The target is an integron gene cassette protein from Pseudomonas: MEAVMKLKILALCSLALASTMATAESLSEMYPGPWRSGPSQSITKALAEQGVEGCKKYRYRVAAKSESEFLVYCYRGGDAKSAYMVWPNIHKVLGPYQPDSSL

Starting antibody Fv (heavy chain H: and light chain L:, each numbered sequentially; target residues take no prefix): VH: EVQLVQSGAEVKKPGSSVKVSCKASGGTARVYEDSWVRQAPGQGLEWMGGILPPMGNINYAQKFQGRVTITADESTSTAYMELSSLRSEDTAVYYCARLEVSPDDLSVSWGQGTLVTVSS VL: NFMLTQPHSVSESPGKTVTISCTRSSGNIAHGFVLWYQQRPGSAPTTVIYRNDDRPSGVPDRFSGSIDSSSNSASLTISGLKTEDEADYYCQSDDRSTQQQVFGGGTKLTVL

Here is the predicted structure of the unmutated complex.
């Protein structure tokens, strides 16, 4: 009786660990801030390696779940004109995207 | 290693719409970009549009602007492409493709394709 | 928009090296990222080169990509050709200013 009850409890705990759905993260949850002013040596190098132009002045946020992932906003004339996701350690840049004005 | 499984083949009449689904499983990346590409019989690949859900950006090919709608349902890990005002020249295999990015890796996976036949 | 031009077909013997070109008609090939896809008959494409010269996991190192700004082109080079490399090959690049993607017309590779 006691052994069967322990096995049922363990099976219920195993089922409780199985997650079938993930909640979507908002951009502010993925990149909570604060905004940091460039230049960062690693970000600037990654942008140059990937041929990104028009990003001499930028601000960036660090991802909540990775110190090697950045959201970068490129500025011209005081306005954010383009956004990029940057992973310097694997030499990867995604973008350009429209900056989210709520950030 | 994400696996992309698309909805089954469809036969449509001119003037109608089609909505193709692409369900992802096995992927672990938080950042990904989904693209839609079609291939008419005996022809090359043609980009239709793409979506990056975290950025909220949806980009459509100029040729399909106004006829294509790309959406995603993150709760079911499913992307959709809807093409309206179908014509016979829209007969093609429609593919979804996913770029997944993680701090240490980059992977690209393709769905199996969905044949859409438009005939009267 | 620009066009990407590929040779219609190329052929070469097993063990040899082939290069497939992808020439951009206007603008600068270096201002976009170039991807290369392999498609065997009846199959979905697979990616063999991402971002000009990066290989995804599982792609043999005999596949390589390059950019030549002077000819405004990209190249896929396949060394040590195997019969399983017989496929259609497509290049793709982007116009970052308009966020449009463009495919080349495709190249049929025959391994004789």

All structures and outcomes here come from prediction rather than measurement.

## Mutant 1: L:H31V

In the L:H31V mutant, the binder's predicted hold on the target was essentially unchanged. This CDR-L1 histidine had only grazed target E53. Valine settled against G51, while nearby L:F33 lost its contact with Q50. One small contact may have offset the other, and the starting design remained the parent.

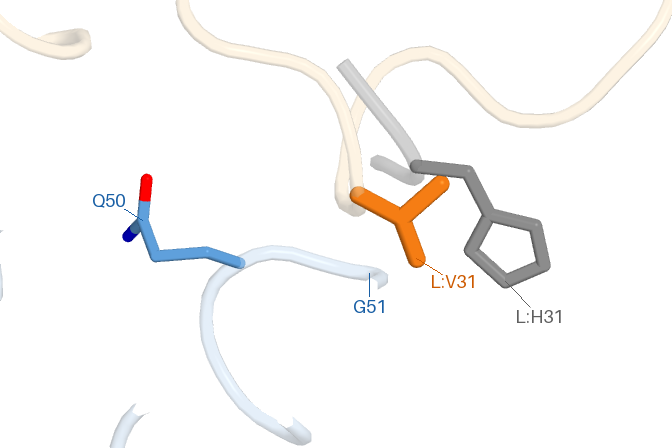
L:H31V near target Q50 and G51, with the old binder overlaid on the new pose (old side chain gray, new orange, target blue). Throughout, dashed lines are the polar contacts of just the one model drawn; a bond that most other predictions lack is treated as absent in the text.

## Mutant 2: L:R51P

Relative to the parent, L:R51P was predicted to bind about the same, and it was not kept. The CDR-L2 arginine had brushed target H91 and K92, whereas proline made no lasting contact, and L:F33 again came away from Q50. In this parent, the arginine apparently contributed little.

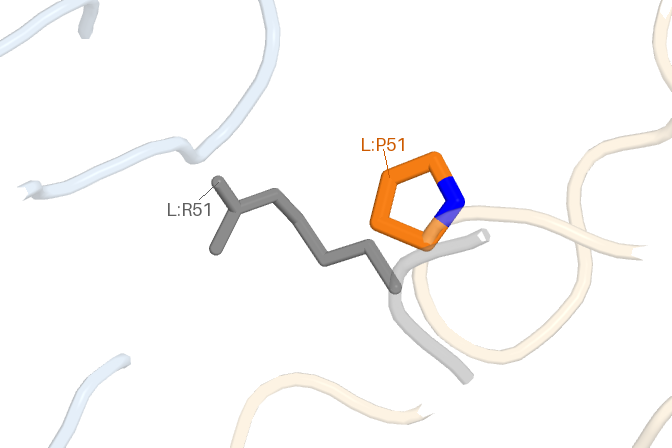
L:R51P, with the old binder overlaid on the new pose and no target residue close enough to draw.

## Mutant 3: H:P54V

Following H:P54V, the modelled complex showed greatly improved binding, and this mutant became the parent. Proline in CDR-H2 had rested against target M30; valine reached both M30 and M85. A branched hydrocarbon suits two methionines, but the extra contact need not be the cause: removing proline's backbone constraint may itself have helped the loop settle.

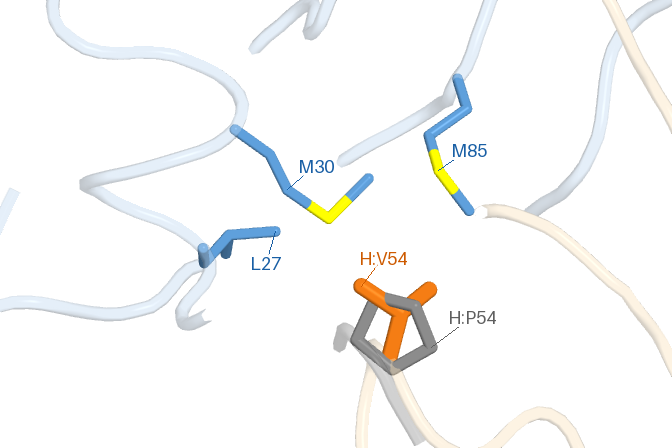
H:P54V with target L27, M30 and M85.

## Mutant 4: L:H31T

L:H31T versus the parent in predicted binding: advantage to the parent. By now the histidine lay against target Q50 and G51. Threonine kept no steady contact, and the binder shifted position. A short polar side chain may cover this patch poorly, whereas the similarly sized but nonpolar valine had reached G51 in the earlier background.

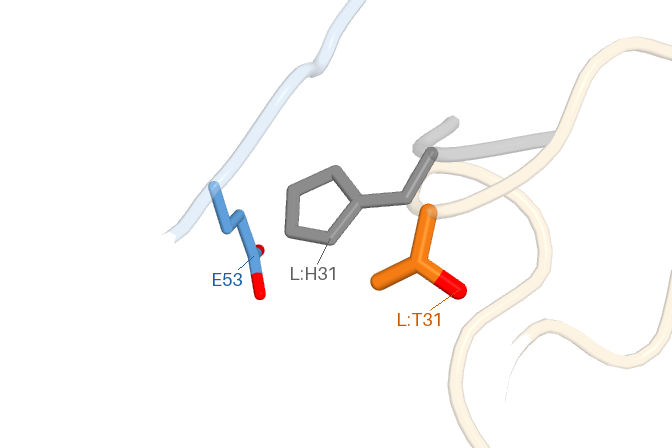
L:H31T near target E53, with the old binder overlaid on the new pose.

## Mutant 5: L:D54K

For L:D54K, binding was expected to be much stronger than the parent's, and the mutation was carried forward. Neither side chain at this CDR-L2 position held a target contact. Elsewhere, L:F33 met H91, and L:R96 moved a hydrogen bond from the backbone of G95 to that of G51 while leaving P96. H:P103 lost its backbone hydrogen bond to N89.

These exchanges do not explain so large a gain. The charge reversal might have acted through longer-range electrostatics or loop shape.

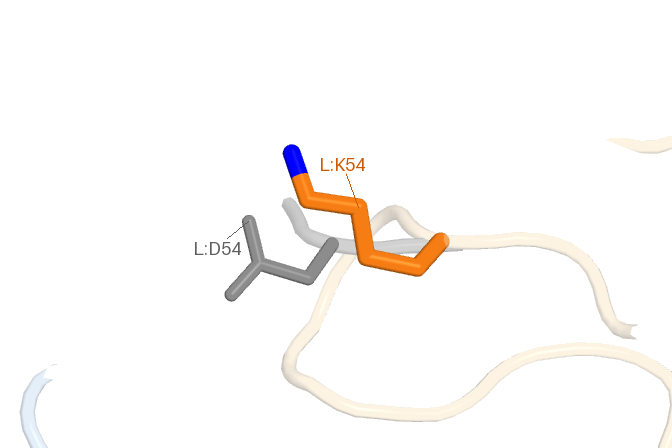
L:D54K, with no target residue close enough to draw.

## Mutant 6: H:R30Q

In the H:R30Q mutant, the computed hold on the target stayed about the same, so arginine was retained. In CDR-H1 it had formed a salt bridge with target E25 but also sat near the positively charged K65. Glutamine hydrogen-bonded to E25 and still touched M30 and K65. Giving up an attraction and a repulsion together plausibly balanced out.

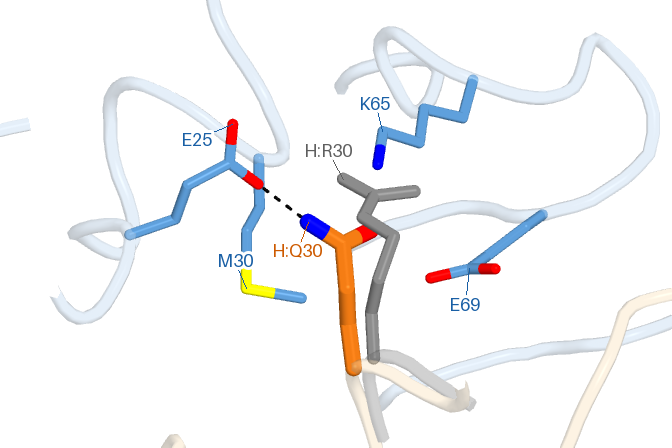
H:R30Q with target E25, M30, K65 and E69.

## Mutant 7: H:V54A

Relative to the parent, H:V54A was predicted to bind about equally well, and valine stayed. Alanine kept target M30 but fell short of M85, and H:L52 slipped off Y97. Neither lost contact seemed essential, which suggests that the earlier gain owed more to removing proline than to reaching M85.

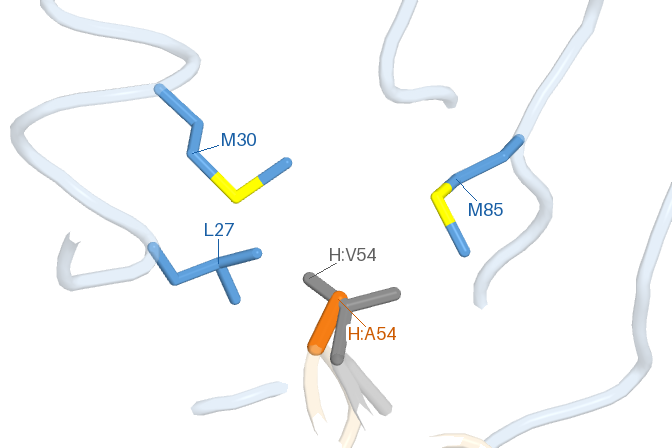
H:V54A with target L27, M30 and M85.

## Mutant 8: H:D105G

Following H:D105G, the modelled complex showed impaired binding, and the mutation was dropped. Both aspartate and glycine at this CDR-H3 position only skimmed target I90. H:P103 regained its backbone hydrogen bond to N89, L:R96 switched from the backbone of G51 to that of G95, and L:Q99 met P96. The contacts offer no clear reason for the loss; glycine may have made the loop too flexible.

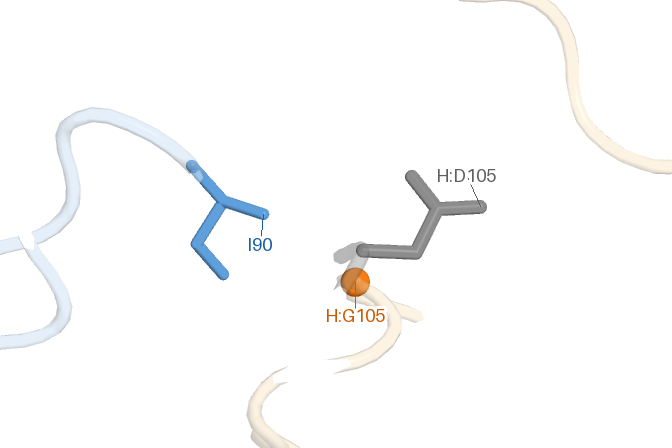
H:D105G with target I90.

## Mutant 9: H:V54K

H:V54K versus the parent in predicted binding: a tie, leaving valine in place. Lysine gave up target M85 but stayed against M30 and hydrogen-bonded to the backbone of E25, while H:L52 lost Y97. Its flexible hydrocarbon stem could apparently stand in for a small hydrophobic residue while its charged tip found a polar partner.

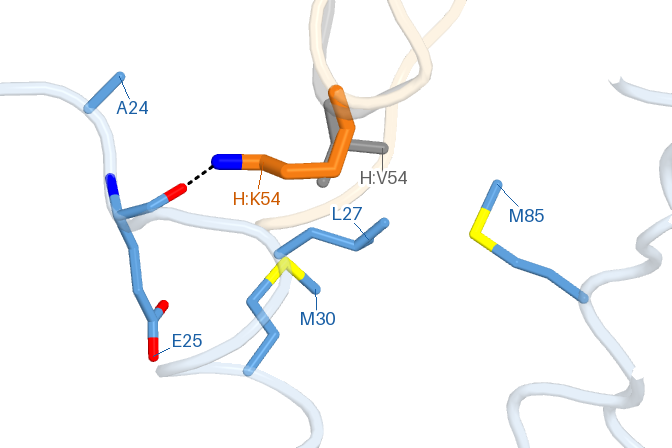
H:V54K with target A24, E25, L27, M30 and M85.

## Mutant 10: H:V54Y

For H:V54Y, binding was expected to be far weaker than the parent's. Tyrosine touched target M85 but lost M30, which valine, alanine and lysine had all kept. An added salt bridge between H:R30 and E69 did not compensate. The rigid ring was probably too bulky to sit properly beside M30, and the parent stood.

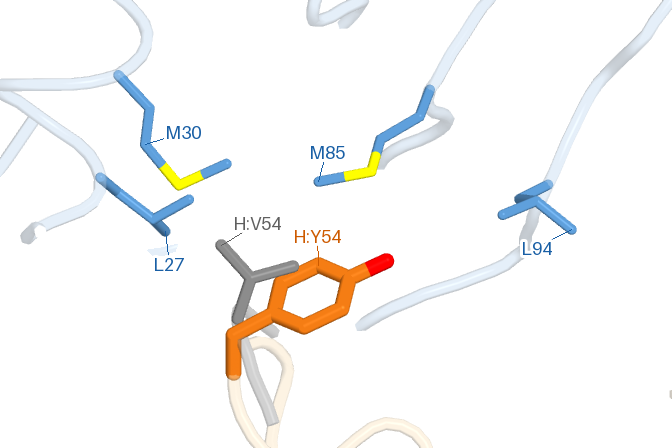
H:V54Y with target L27, M30, M85 and L94.

## Mutant 11: L:R96Y

In the L:R96Y mutant, the predicted hold on the target was roughly unchanged. The CDR-L3 arginine had hydrogen-bonded to the backbones of target Q50 and G51 and lain along V52 and G95. Tyrosine instead hydrogen-bonded to K92, while H:M55 picked up L71 and L:Q99 picked up P96. The new contacts may have made up for the old, and arginine stayed.

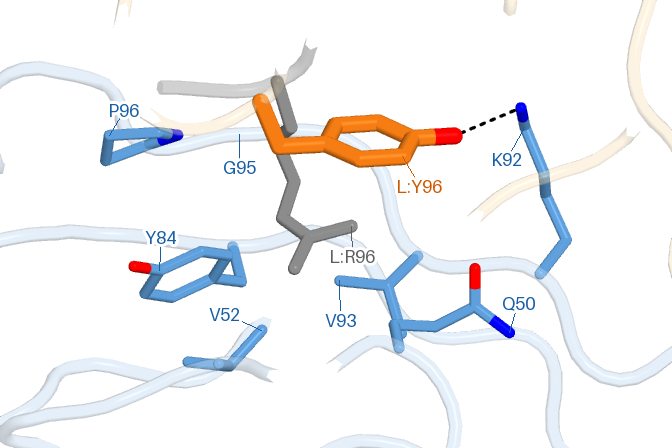
L:R96Y with target Q50, V52, Y84, K92, V93, G95 and P96.

## Mutant 12: L:F33G

Relative to the parent, L:F33G was predicted to bind better, and it became the new parent. The CDR-L1 phenylalanine had leaned on target H91 and K92, whereas glycine merely grazed Q50. With the ring gone, L:R51 hydrogen-bonded to the backbone of I90, and L:R96 traded its bond to G51 for bonds to the backbones of V93 and G95. Removing bulk probably let both arginines reach this stretch of main chain.

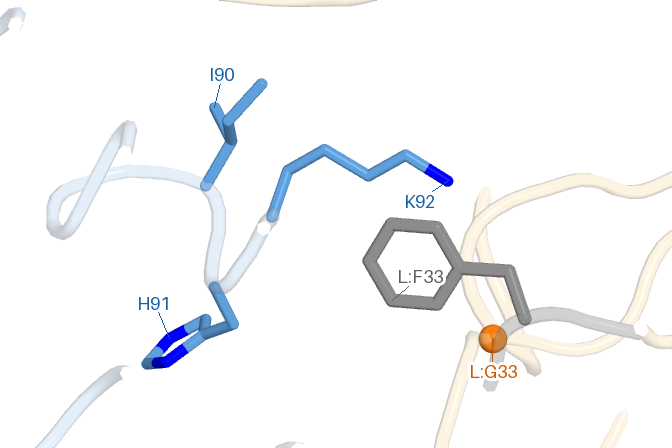
L:F33G with target I90, H91 and K92.

## Mutant 13: H:P53L

Following H:P53L, the modelled complex showed essentially unchanged binding, and the mutation was set aside. Neither residue at this CDR-H2 position engaged the target steadily. Its neighbors loosened, H:L52 losing Y97 and H:V54 losing M85, at no evident cost. Unlike at the next position along, replacing proline brought no benefit.

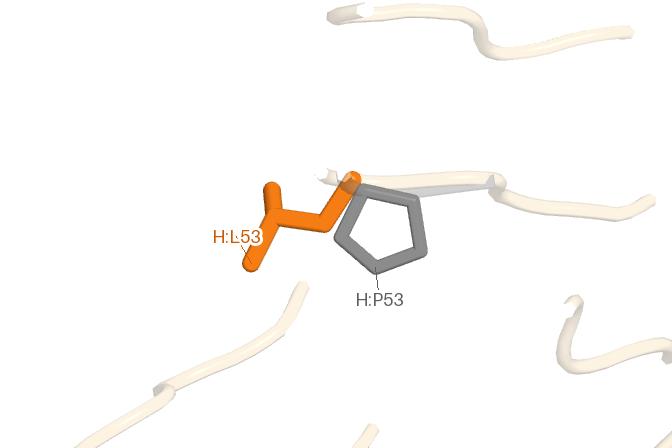
H:P53L, with no target residue close enough to draw.

## Mutant 14: H:L52Y

H:L52Y versus the parent in predicted binding: a large advantage to the parent. This CDR-H2 leucine had spanned target M85 and Y97, but tyrosine kept only Y97. H:R30 gained a salt bridge to E69 and escaped the like charge of K65, without rescuing the mutant. Since several tied mutants had lost the leucine's contact with Y97, its fit against M85 was probably what mattered.

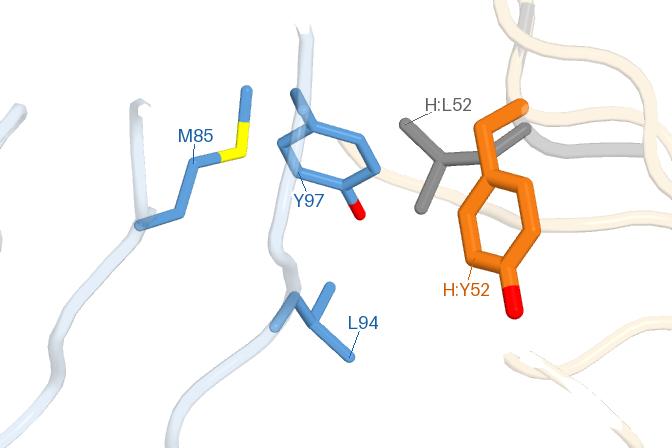
H:L52Y with target M85, L94 and Y97.

## Mutant 15: H:N57W

For H:N57W, binding was expected to be on par with the parent's, and asparagine stayed. Both side chains at this CDR-H2 position rested on target Y97. H:M55 gained L71 while H:L52 lost Y97. There seemed to be room for a large ring here, but no net reward for it.

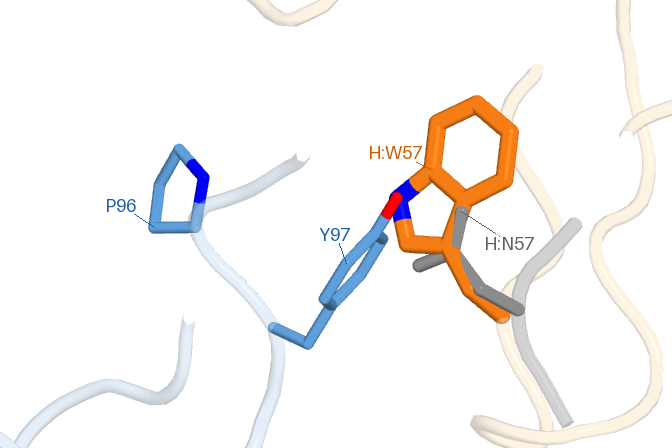
H:N57W with target P96 and Y97.

## The resulting design

The best of the series was H:P54V/L:D54K/L:F33G, predicted to bind far better than the start, with a confidently modelled interface.

Its sequence: VH: EVQLVQSGAEVKKPGSSVKVSCKASGGTARVYEDSWVRQAPGQGLEWMGGILPVMGNINYAQKFQGRVTITADESTSTAYMELSSLRSEDTAVYYCARLEVSPDDLSVSWGQGTLVTVSS VL: NFMLTQPHSVSESPGKTVTISCTRSSGNIAHGGVLWYQQRPGSAPTTVIYRNDKRPSGVPDRFSGSIDSSSNSASLTISGLKTEDEADYYCQSDDRSTQQQVFGGGTKLTVL

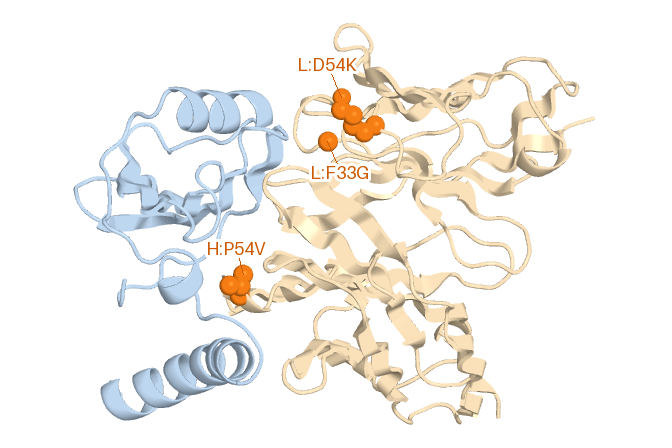
The whole final complex, with the target pale blue, the binder pale orange and the side chains that differ from the start as orange spheres.

## What this target wants

The predictions favor a hydrophobic heavy-chain surface over target L27, M30, M85, W87 and Y97. H:L52, H:V54 and H:M55 gathered around M85, while H:V31 and H:V101 covered W87. Leucine was strongly preferred to tyrosine at H:52. H:54 did best with a small or flexible side chain touching M30, whether valine, alanine or lysine.

On the light chain, they favor hydrogen bonds to the target's backbone, from L:R51 to I90 and from L:R96 to V93 and G95, with glycine at L:33 apparently making room. Each arginine had been replaceable before that glycine arrived, so their individual importance remains uncertain. The models also favor histidine at L:31 against Q50 and G51, and lysine over aspartate at L:54, despite its lack of direct contact.

H:30, H:53 and H:57 tolerated the replacements tried. The predictions argue against tyrosine at H:52 or H:54, proline at H:54, threonine at L:31, phenylalanine at L:33 and glycine in place of H:D105.